# Point mutations in an antibody Fv against the molybdopterin synthase sulfur carrier subunit

The target was the bacterial molybdopterin synthase sulfur carrier subunit.

Target sequence: MDVLYFAWVRERIGLPKERIETTAATVAELVEELKAREERYEAAFADLSALRVAVDQELTDFDAPLAGVREVAFFPPMTGG

Starting Fv, numbered sequentially along each chain (H: heavy, L: light; target residues unprefixed): VH: QVQLQESGPGLVKPSETLSLTCTVSGFTKSAYWDHWVRQAPGKGLEWLGVIYYDGTANYNTPFTSRLTISVDTSKNQFSLKLSSVTAADTAVYYCARGFYTIILHWGQGTLVTVSS VL: EIVLTQSPDFQSVTPKEKVTITCRASQSIIGDLHWYQQKPDQSPKLLIKHADDLESGIPSRFSGSGSGTDFTLTINSLEAEDAATYYCQQGLEMPLTFGQGTKLEIK

The predicted pose of the binder on its target:
Amino acid sequence: MDVLYFAWVRERIGLPKERIETTAATVAELVEELKAREERYEAAFADLSALRVAVDQELTDFDAPLAGVREVAFFPPMTGG
Amino acid sequence: QVQLQESGPGLVKPSETLSLTCTVSGFTKSAYWDHWVRQAPGKGLEWLGVIYYDGTANYNTPFTSRLTISVDTSKNQFSLKLSSVTAADTAVYYCARGFYTIILHWGQGTLVTVSS
Amino acid sequence: EIVLTQSPDFQSVTPKEKVTITCRASQSIIGDLHWYQQKPDQSPKLLIKHADDLESGIPSRFSGSGSGTDFTLTINSLEAEDAATYYCQQGLEMPLTFGQGTKLEIK
Repeated sequence: MDVLYFAWVRERIGLPKERIETTAATVAELVEELKAREERYEAAFADLSALRVAVDQELTDFDAPLAGVREVAFFPPMTGG
Repeated sequence: QVQLQESGPGLVKPSETLSLTCTVSGFTKSAYWDHWVRQAPGKGLEWLGVIYYDGTANYNTPFTSRLTISVDTSKNQFSLKLSSVTAADTAVYYCARGFYTIILHWGQGTLVTVSS
Repeated sequence: EIVLTQSPDFQSVTPKEKVTITCRASQSIIGDLHWYQQKPDQSPKLLIKHADDLESGIPSRFSGSGSGTDFTLTINSLEAEDAATYYCQQGLEMPLTFGQGTKLEIK
């Protein structure tokens, strides 16, 4: 699946997107996989309340299933949420 | 099929307010960012601003005192108001819908002429 | 504000040729560059997102590359309908900015 990063999430990770092969069942599991890669990922995902997620362009939460998903996007709320 | 259509007066007098509405149809996603972009005759594209699906707006620096972008989610519409217009504001105005800073779907554009 | 400078401003091209357009950013934009095509009297259309990701429905003769400050749009076998103005756009930070455009005309 493709994982997209926007705004300060992108700046911390250093990439606008990545192709990720994963067995994670939910967004939260994918986030834990990403955090385990390098410190910059851990820093980007340290506080999930500071983030929003969309799965195939639908706003959702971190419990969302990933089966059949093509794209996951992470971005901050504009108002601090 | 996603479609965006600009509407509003094509002629605006100097010093008055330019007001446009964009109507969106065929869009079913819950995450979207609505942009206004303009193009003066024979010139390039100029980004004016964006409004987020939560109603928060960000404007290009020269327009922060004159530009208001608003959304009416119940009508699937977003709007532009540009106050104190001059001949320099004559342009084709595009509404567009994107995902964050990626501008995906563009309206057909509407020419607004500022003339007395 | 991030300034995008395209090259060339204008190019007269022959069908079947390979065409290359460049976009240079005033600072690193990491890969947050998008390309648009605007045919005469039409609205812009997204071609490529994130430097190299071809938008659905866009012909495979279009491709993009680059990262950091230097980006390239390539048309690998120009067709007559590709006569248009091409714009790059950075999405890294507000305000969003466009390059000045590159106009391609058929010889």

All structures and binding outcomes here were computed rather than measured.

## 1. L:Leu92Asp

L:Leu92, in CDR-L3, lay against Arg10 and hydrogen-bonded to it through the backbone. The Asp mutant was classed as affinity-enhancing in the prediction and became the working design. Asp formed a salt bridge with Arg10, and L:Ile29 gained a backbone hydrogen bond to that arginine. Better engagement around Arg10 probably outweighed the nearby like charge of Glu11.

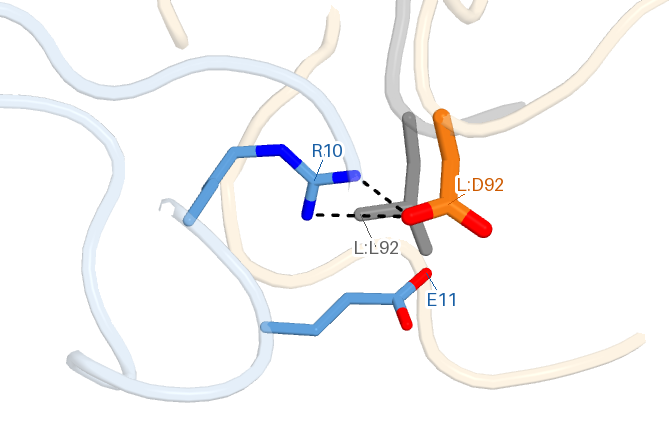
L:Leu92Asp beside Arg10 and Glu11, with the old side chain gray, the new one orange and target residues blue. Throughout, dashed lines are the polar contacts of just the one model drawn; a bond that most other predictions lack is treated as absent in the text.

## 2. H:Tyr52Leu

H:Tyr52, in CDR-H2, rested on Met78. The model returned unaltered binding for Leu, so Tyr stayed. Leu also reached Met78, suggesting that this contact did not need an aromatic ring.

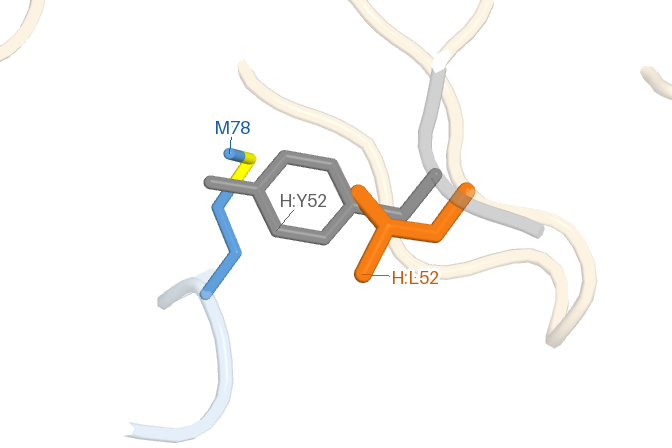
H:Tyr52Leu beside Met78.

## 3. L:Met94Trp

L:Met94, in CDR-L3, had no stable contact with the target. The predicted verdict on Trp was an improved binder, and the mutation was carried forward. Trp packed against Met78, while H:Ala57 and H:Asn58 gained hydrogen bonds to the backbones of Gly81 and Thr79, respectively. A hydrophobic partner for Met78 may have helped settle the target's C-terminal tail.

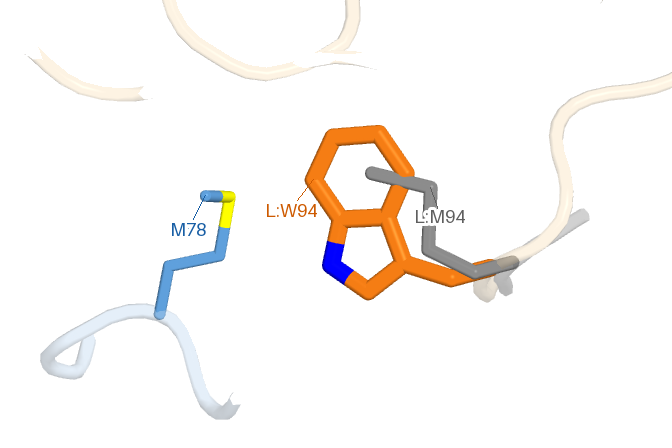
L:Met94Trp beside Met78.

## 4. H:Asn58Val

H:Asn58, in CDR-H2, hydrogen-bonded to the Thr79 backbone. The Val mutant was predicted to be affinity-neutral and was not kept. Val lost that bond and only grazed Thr79 and Gly81, though a new contact between H:Trp33 and Met78 may have compensated.

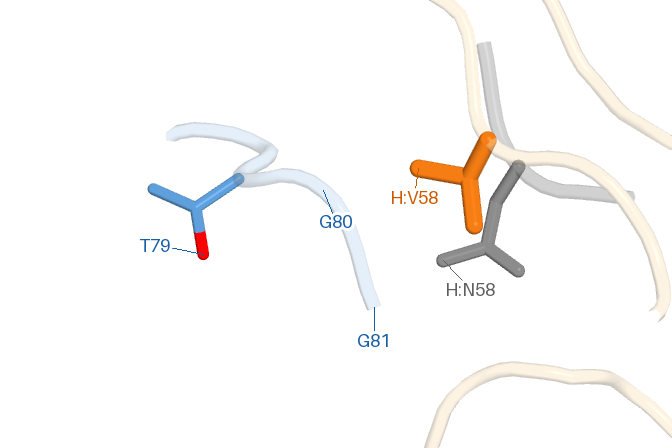
H:Asn58Val with Thr79, Gly80 and Gly81.

## 5. H:Tyr52Asp

In the working design, H:Tyr52 now only brushed Leu59, Phe75 and Met78. Modelled binding improved with Asp, which was retained. Asp sat against Met78, and H:Lys29 gained contact with Glu58. Since Leu had also reached Met78 without benefit, albeit before L:Met94Trp, the contacts did not readily explain the gain.

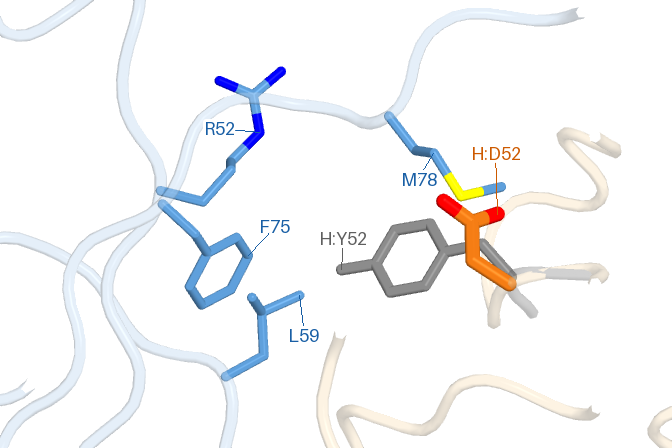
H:Tyr52Asp with Arg52, Leu59, Phe75 and Met78.

## 6. H:Asn58Val alongside H:Asp52

H:Asn58 still held the Thr79 backbone. In this background, Val again gave a predicted equivalent binder, and Asn stayed. Val made only glancing contact with Met78 and Thr79, and H:Trp33 again picked up Met78. The hydrogen bond appeared dispensable in both settings.

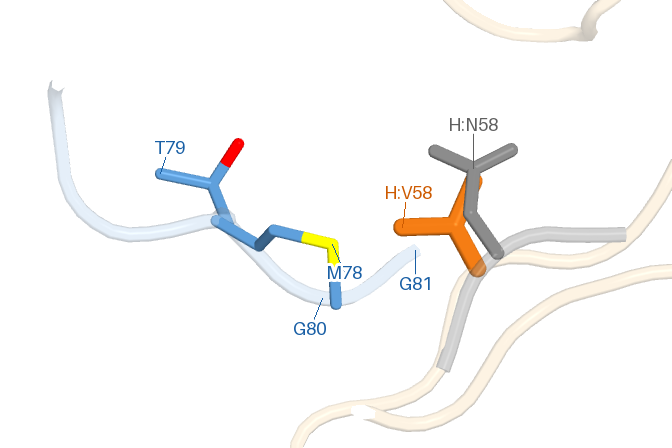
H:Asn58Val with Met78, Thr79, Gly80 and Gly81.

## 7. H:Ala31Leu

H:Ala31, in CDR-H1, touched Leu59. The computed classification for Leu was affinity-neutral, leaving the working design unchanged. The larger side chain reached Phe75 too, but neighbouring H:Ser30 lost its hydrogen bonds to Glu58 and Leu59. Extra hydrophobic contact seemingly came at a polar cost.

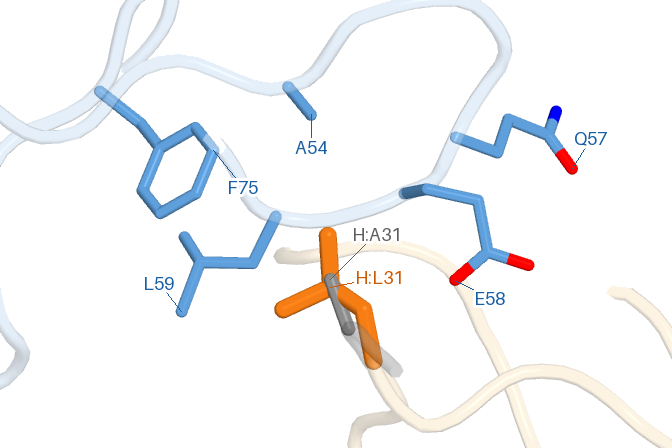
H:Ala31Leu with Ala54, Gln57, Glu58, Leu59 and Phe75.

## 8. H:Leu104Asp

H:Leu104, in CDR-H3, just skimmed Gln57. The model indicated essentially unchanged binding for Asp, which was set aside. Asp made no lasting target contact, so this position probably contributed little to the interface.

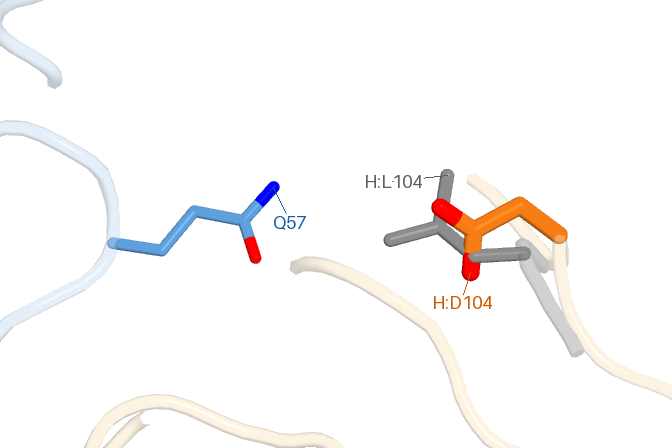
H:Leu104Asp with Gln57.

## 9. L:Trp94Leu

L:Trp94 leaned on Met78. The Leu mutant was predicted to be an equivalent binder, and Trp remained. Leu kept that contact, while H:Trp33 and H:Tyr100 replaced H:Asp52 and H:Thr56 around Met78. Hydrophobic contact with the methionine, which the original L:Met94 had not sustained, apparently mattered more than the indole itself.

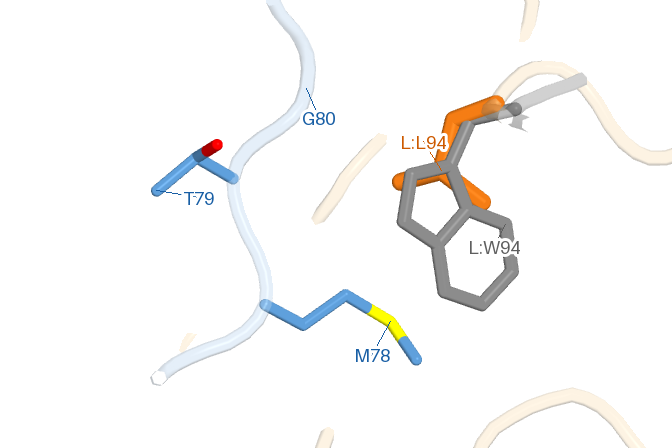
L:Trp94Leu with Met78, Thr79 and Gly80.

## 10. H:Tyr100Ile

H:Tyr100, in CDR-H3, contacted Phe6, Ala7, Phe75 and Pro76 and hydrogen-bonded to the Pro76 backbone. Ile came out as affinity-neutral in the prediction and was not adopted. It kept only Phe6 and Phe75, while L:Ile30 gained Leu15 and L:His50 gained Phe6. Covering the phenylalanines may have been this position's main job.

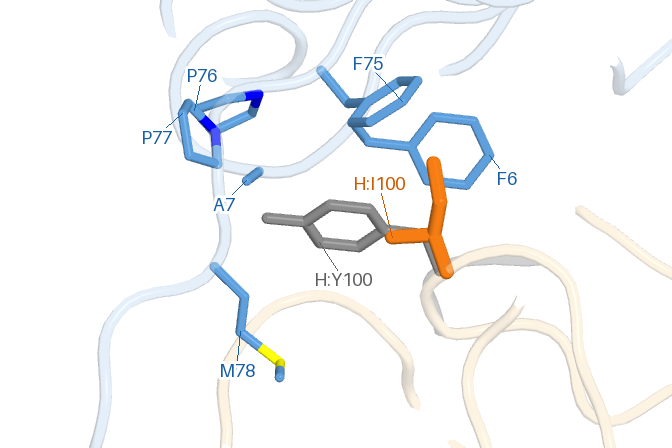
H:Tyr100Ile with Phe6, Ala7, Phe75, Pro76, Pro77 and Met78.

## 11. H:Lys29Val

H:Lys29, in CDR-H1, lay along Gln57 and Glu58 and hydrogen-bonded to the Asp56 backbone. Modelled binding was severely impaired with Val, so Lys stayed. Val made no persistent target contact, and H:Ser30 lost its hydrogen bonds to Glu58 and Leu59. The short, branched side chain probably could not reach this target loop, loosening its neighbour's hold as well.

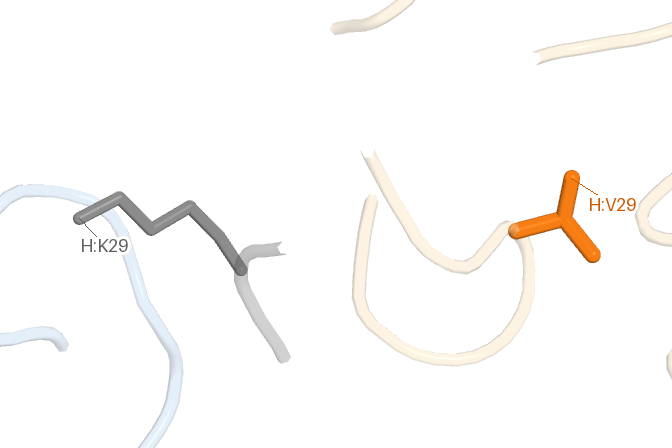
H:Lys29Val, with the old binder laid onto the new pose and no target residue close enough to draw.

## 12. H:Tyr53Phe

H:Tyr53, in CDR-H2, packed against Leu59. The computed verdict on Phe was an equivalent binder, and Tyr was kept. Phe preserved the contact, suggesting that the hydroxyl added little.

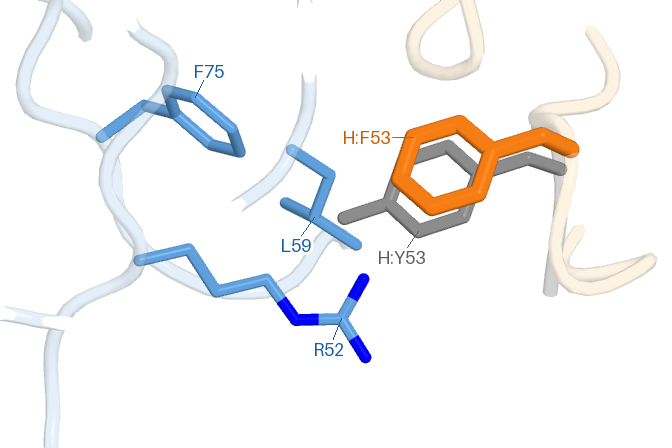
H:Tyr53Phe with Arg52, Leu59 and Phe75.

## 13. L:Ile30Gly

L:Ile30, in CDR-L1, rested against Glu11 and Gly14. The Gly mutant was predicted to be affinity-reducing and was dropped. Those contacts vanished, as did the L:Ile29 hydrogen bond to Arg10 and the packing of L:Asp92 against it. Removing the side chain and freeing the backbone likely weakened the support around that arginine.

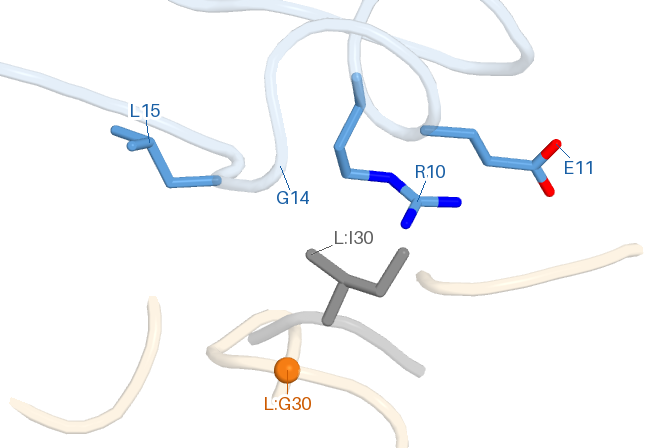
L:Ile30Gly with Arg10, Glu11, Gly14 and Leu15.

## 14. H:Trp33Tyr

H:Trp33, in CDR-H1, sat against Phe75. The model gave greatly impaired binding for Tyr, and Trp was retained. Tyr contacted Met78 instead of Phe75. Although H:Tyr53 gained a hydrogen bond to Arg52, H:Tyr100 lost its bond to Pro76, and the light chain lost some contacts with Arg10. The larger indole may have been needed to seat the target across both chains.

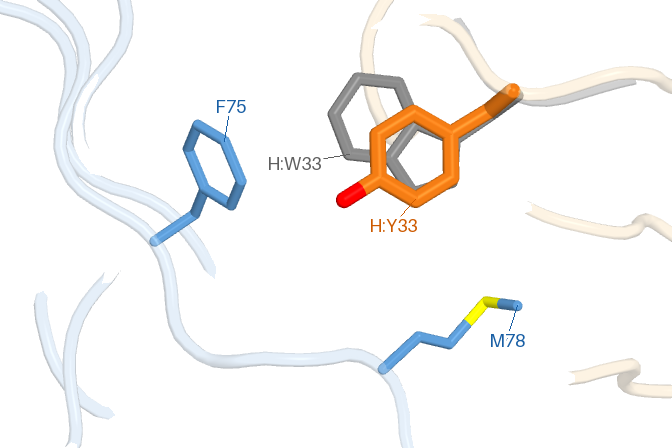
H:Trp33Tyr with Phe75 and Met78.

## 15. H:Lys29Phe

H:Lys29 still bonded to the Asp56 backbone and touched Gln57 and Glu58. Phe yielded a predicted equivalent binder, so the working design stood. The ring lost the hydrogen bond but kept both packing contacts. Taken with the Val mutant, this suggested that reach mattered here more than positive charge or hydrogen bonding.

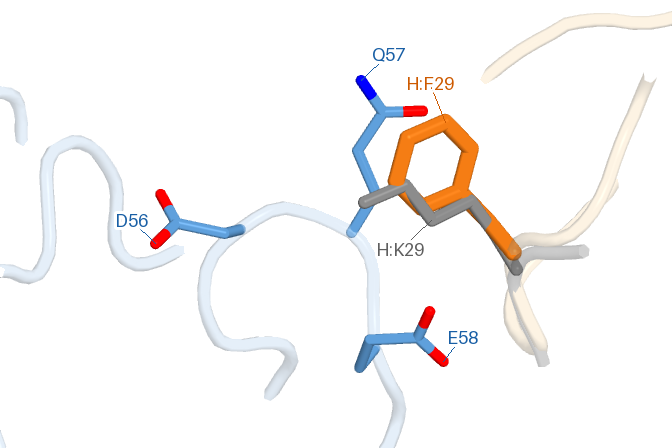
H:Lys29Phe with Asp56, Gln57 and Glu58.

## 16. L:Asp92Tyr

L:Asp92 held Arg10 through packing, a backbone hydrogen bond and a salt bridge, while lying near Glu11. Tyr was classed as affinity-neutral by the model, and Asp stayed. Tyr kept the packing and backbone bond and added contact with Glu11, although L:Ile29 lost its bond to Arg10. The added packing and relief of charge repulsion plausibly offset the missing salt bridge.

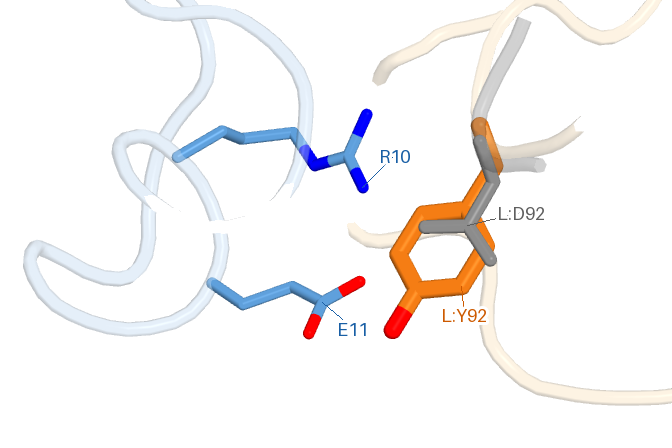
L:Asp92Tyr with Arg10 and Glu11.

## The final design and what the target wanted

The best design combined L:Leu92Asp, L:Met94Trp and H:Tyr52Asp. It was predicted to bind far better than the starting Fv, and its interface was modelled with confidence.

Final sequence: VH: QVQLQESGPGLVKPSETLSLTCTVSGFTKSAYWDHWVRQAPGKGLEWLGVIDYDGTANYNTPFTSRLTISVDTSKNQFSLKLSSVTAADTAVYYCARGFYTIILHWGQGTLVTVSS VL: EIVLTQSPDFQSVTPKEKVTITCRASQSIIGDLHWYQQKPDQSPKLLIKHADDLESGIPSRFSGSGSGTDFTLTINSLEAEDAATYYCQQGDEWPLTFGQGTKLEIK

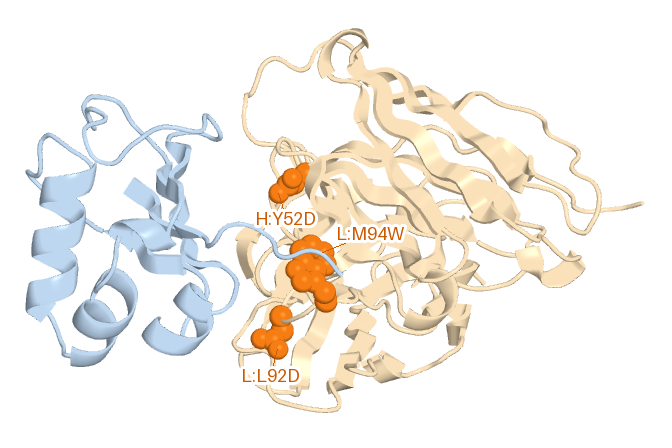
The whole final complex, with the target pale blue, the binder pale orange and side chains that differ from the start as orange spheres.

The predictions favored hydrophobic cover over Phe6 and Phe75. H:Trp33 could not be replaced even by Tyr, whereas H:100 accepted Tyr or Ile. H:Phe99 and H:Ile102 also lined this patch but were not varied. At the Asp56 to Leu59 loop, the preference was for an H:29 side chain long enough to reach Gln57 and Glu58, either Lys or Phe.

Around Arg10, the predictions favored Asp over Leu at L:92, with Tyr about as good as Asp, supported by the bulk of L:Ile30. The salt bridges from L:Asp32 to Arg10 and L:Asp53 to Lys17 went untested. Near Met78, they favored Trp or Leu at L:94 and, for unclear reasons, Asp at H:52.

The mutations to avoid, on these predictions, were those that shrank a supporting side chain until it lost its partner: above all H:Lys29Val and H:Trp33Tyr, and also L:Ile30Gly. Those tried at H:31, H:53, H:58 and H:104 made little predicted difference.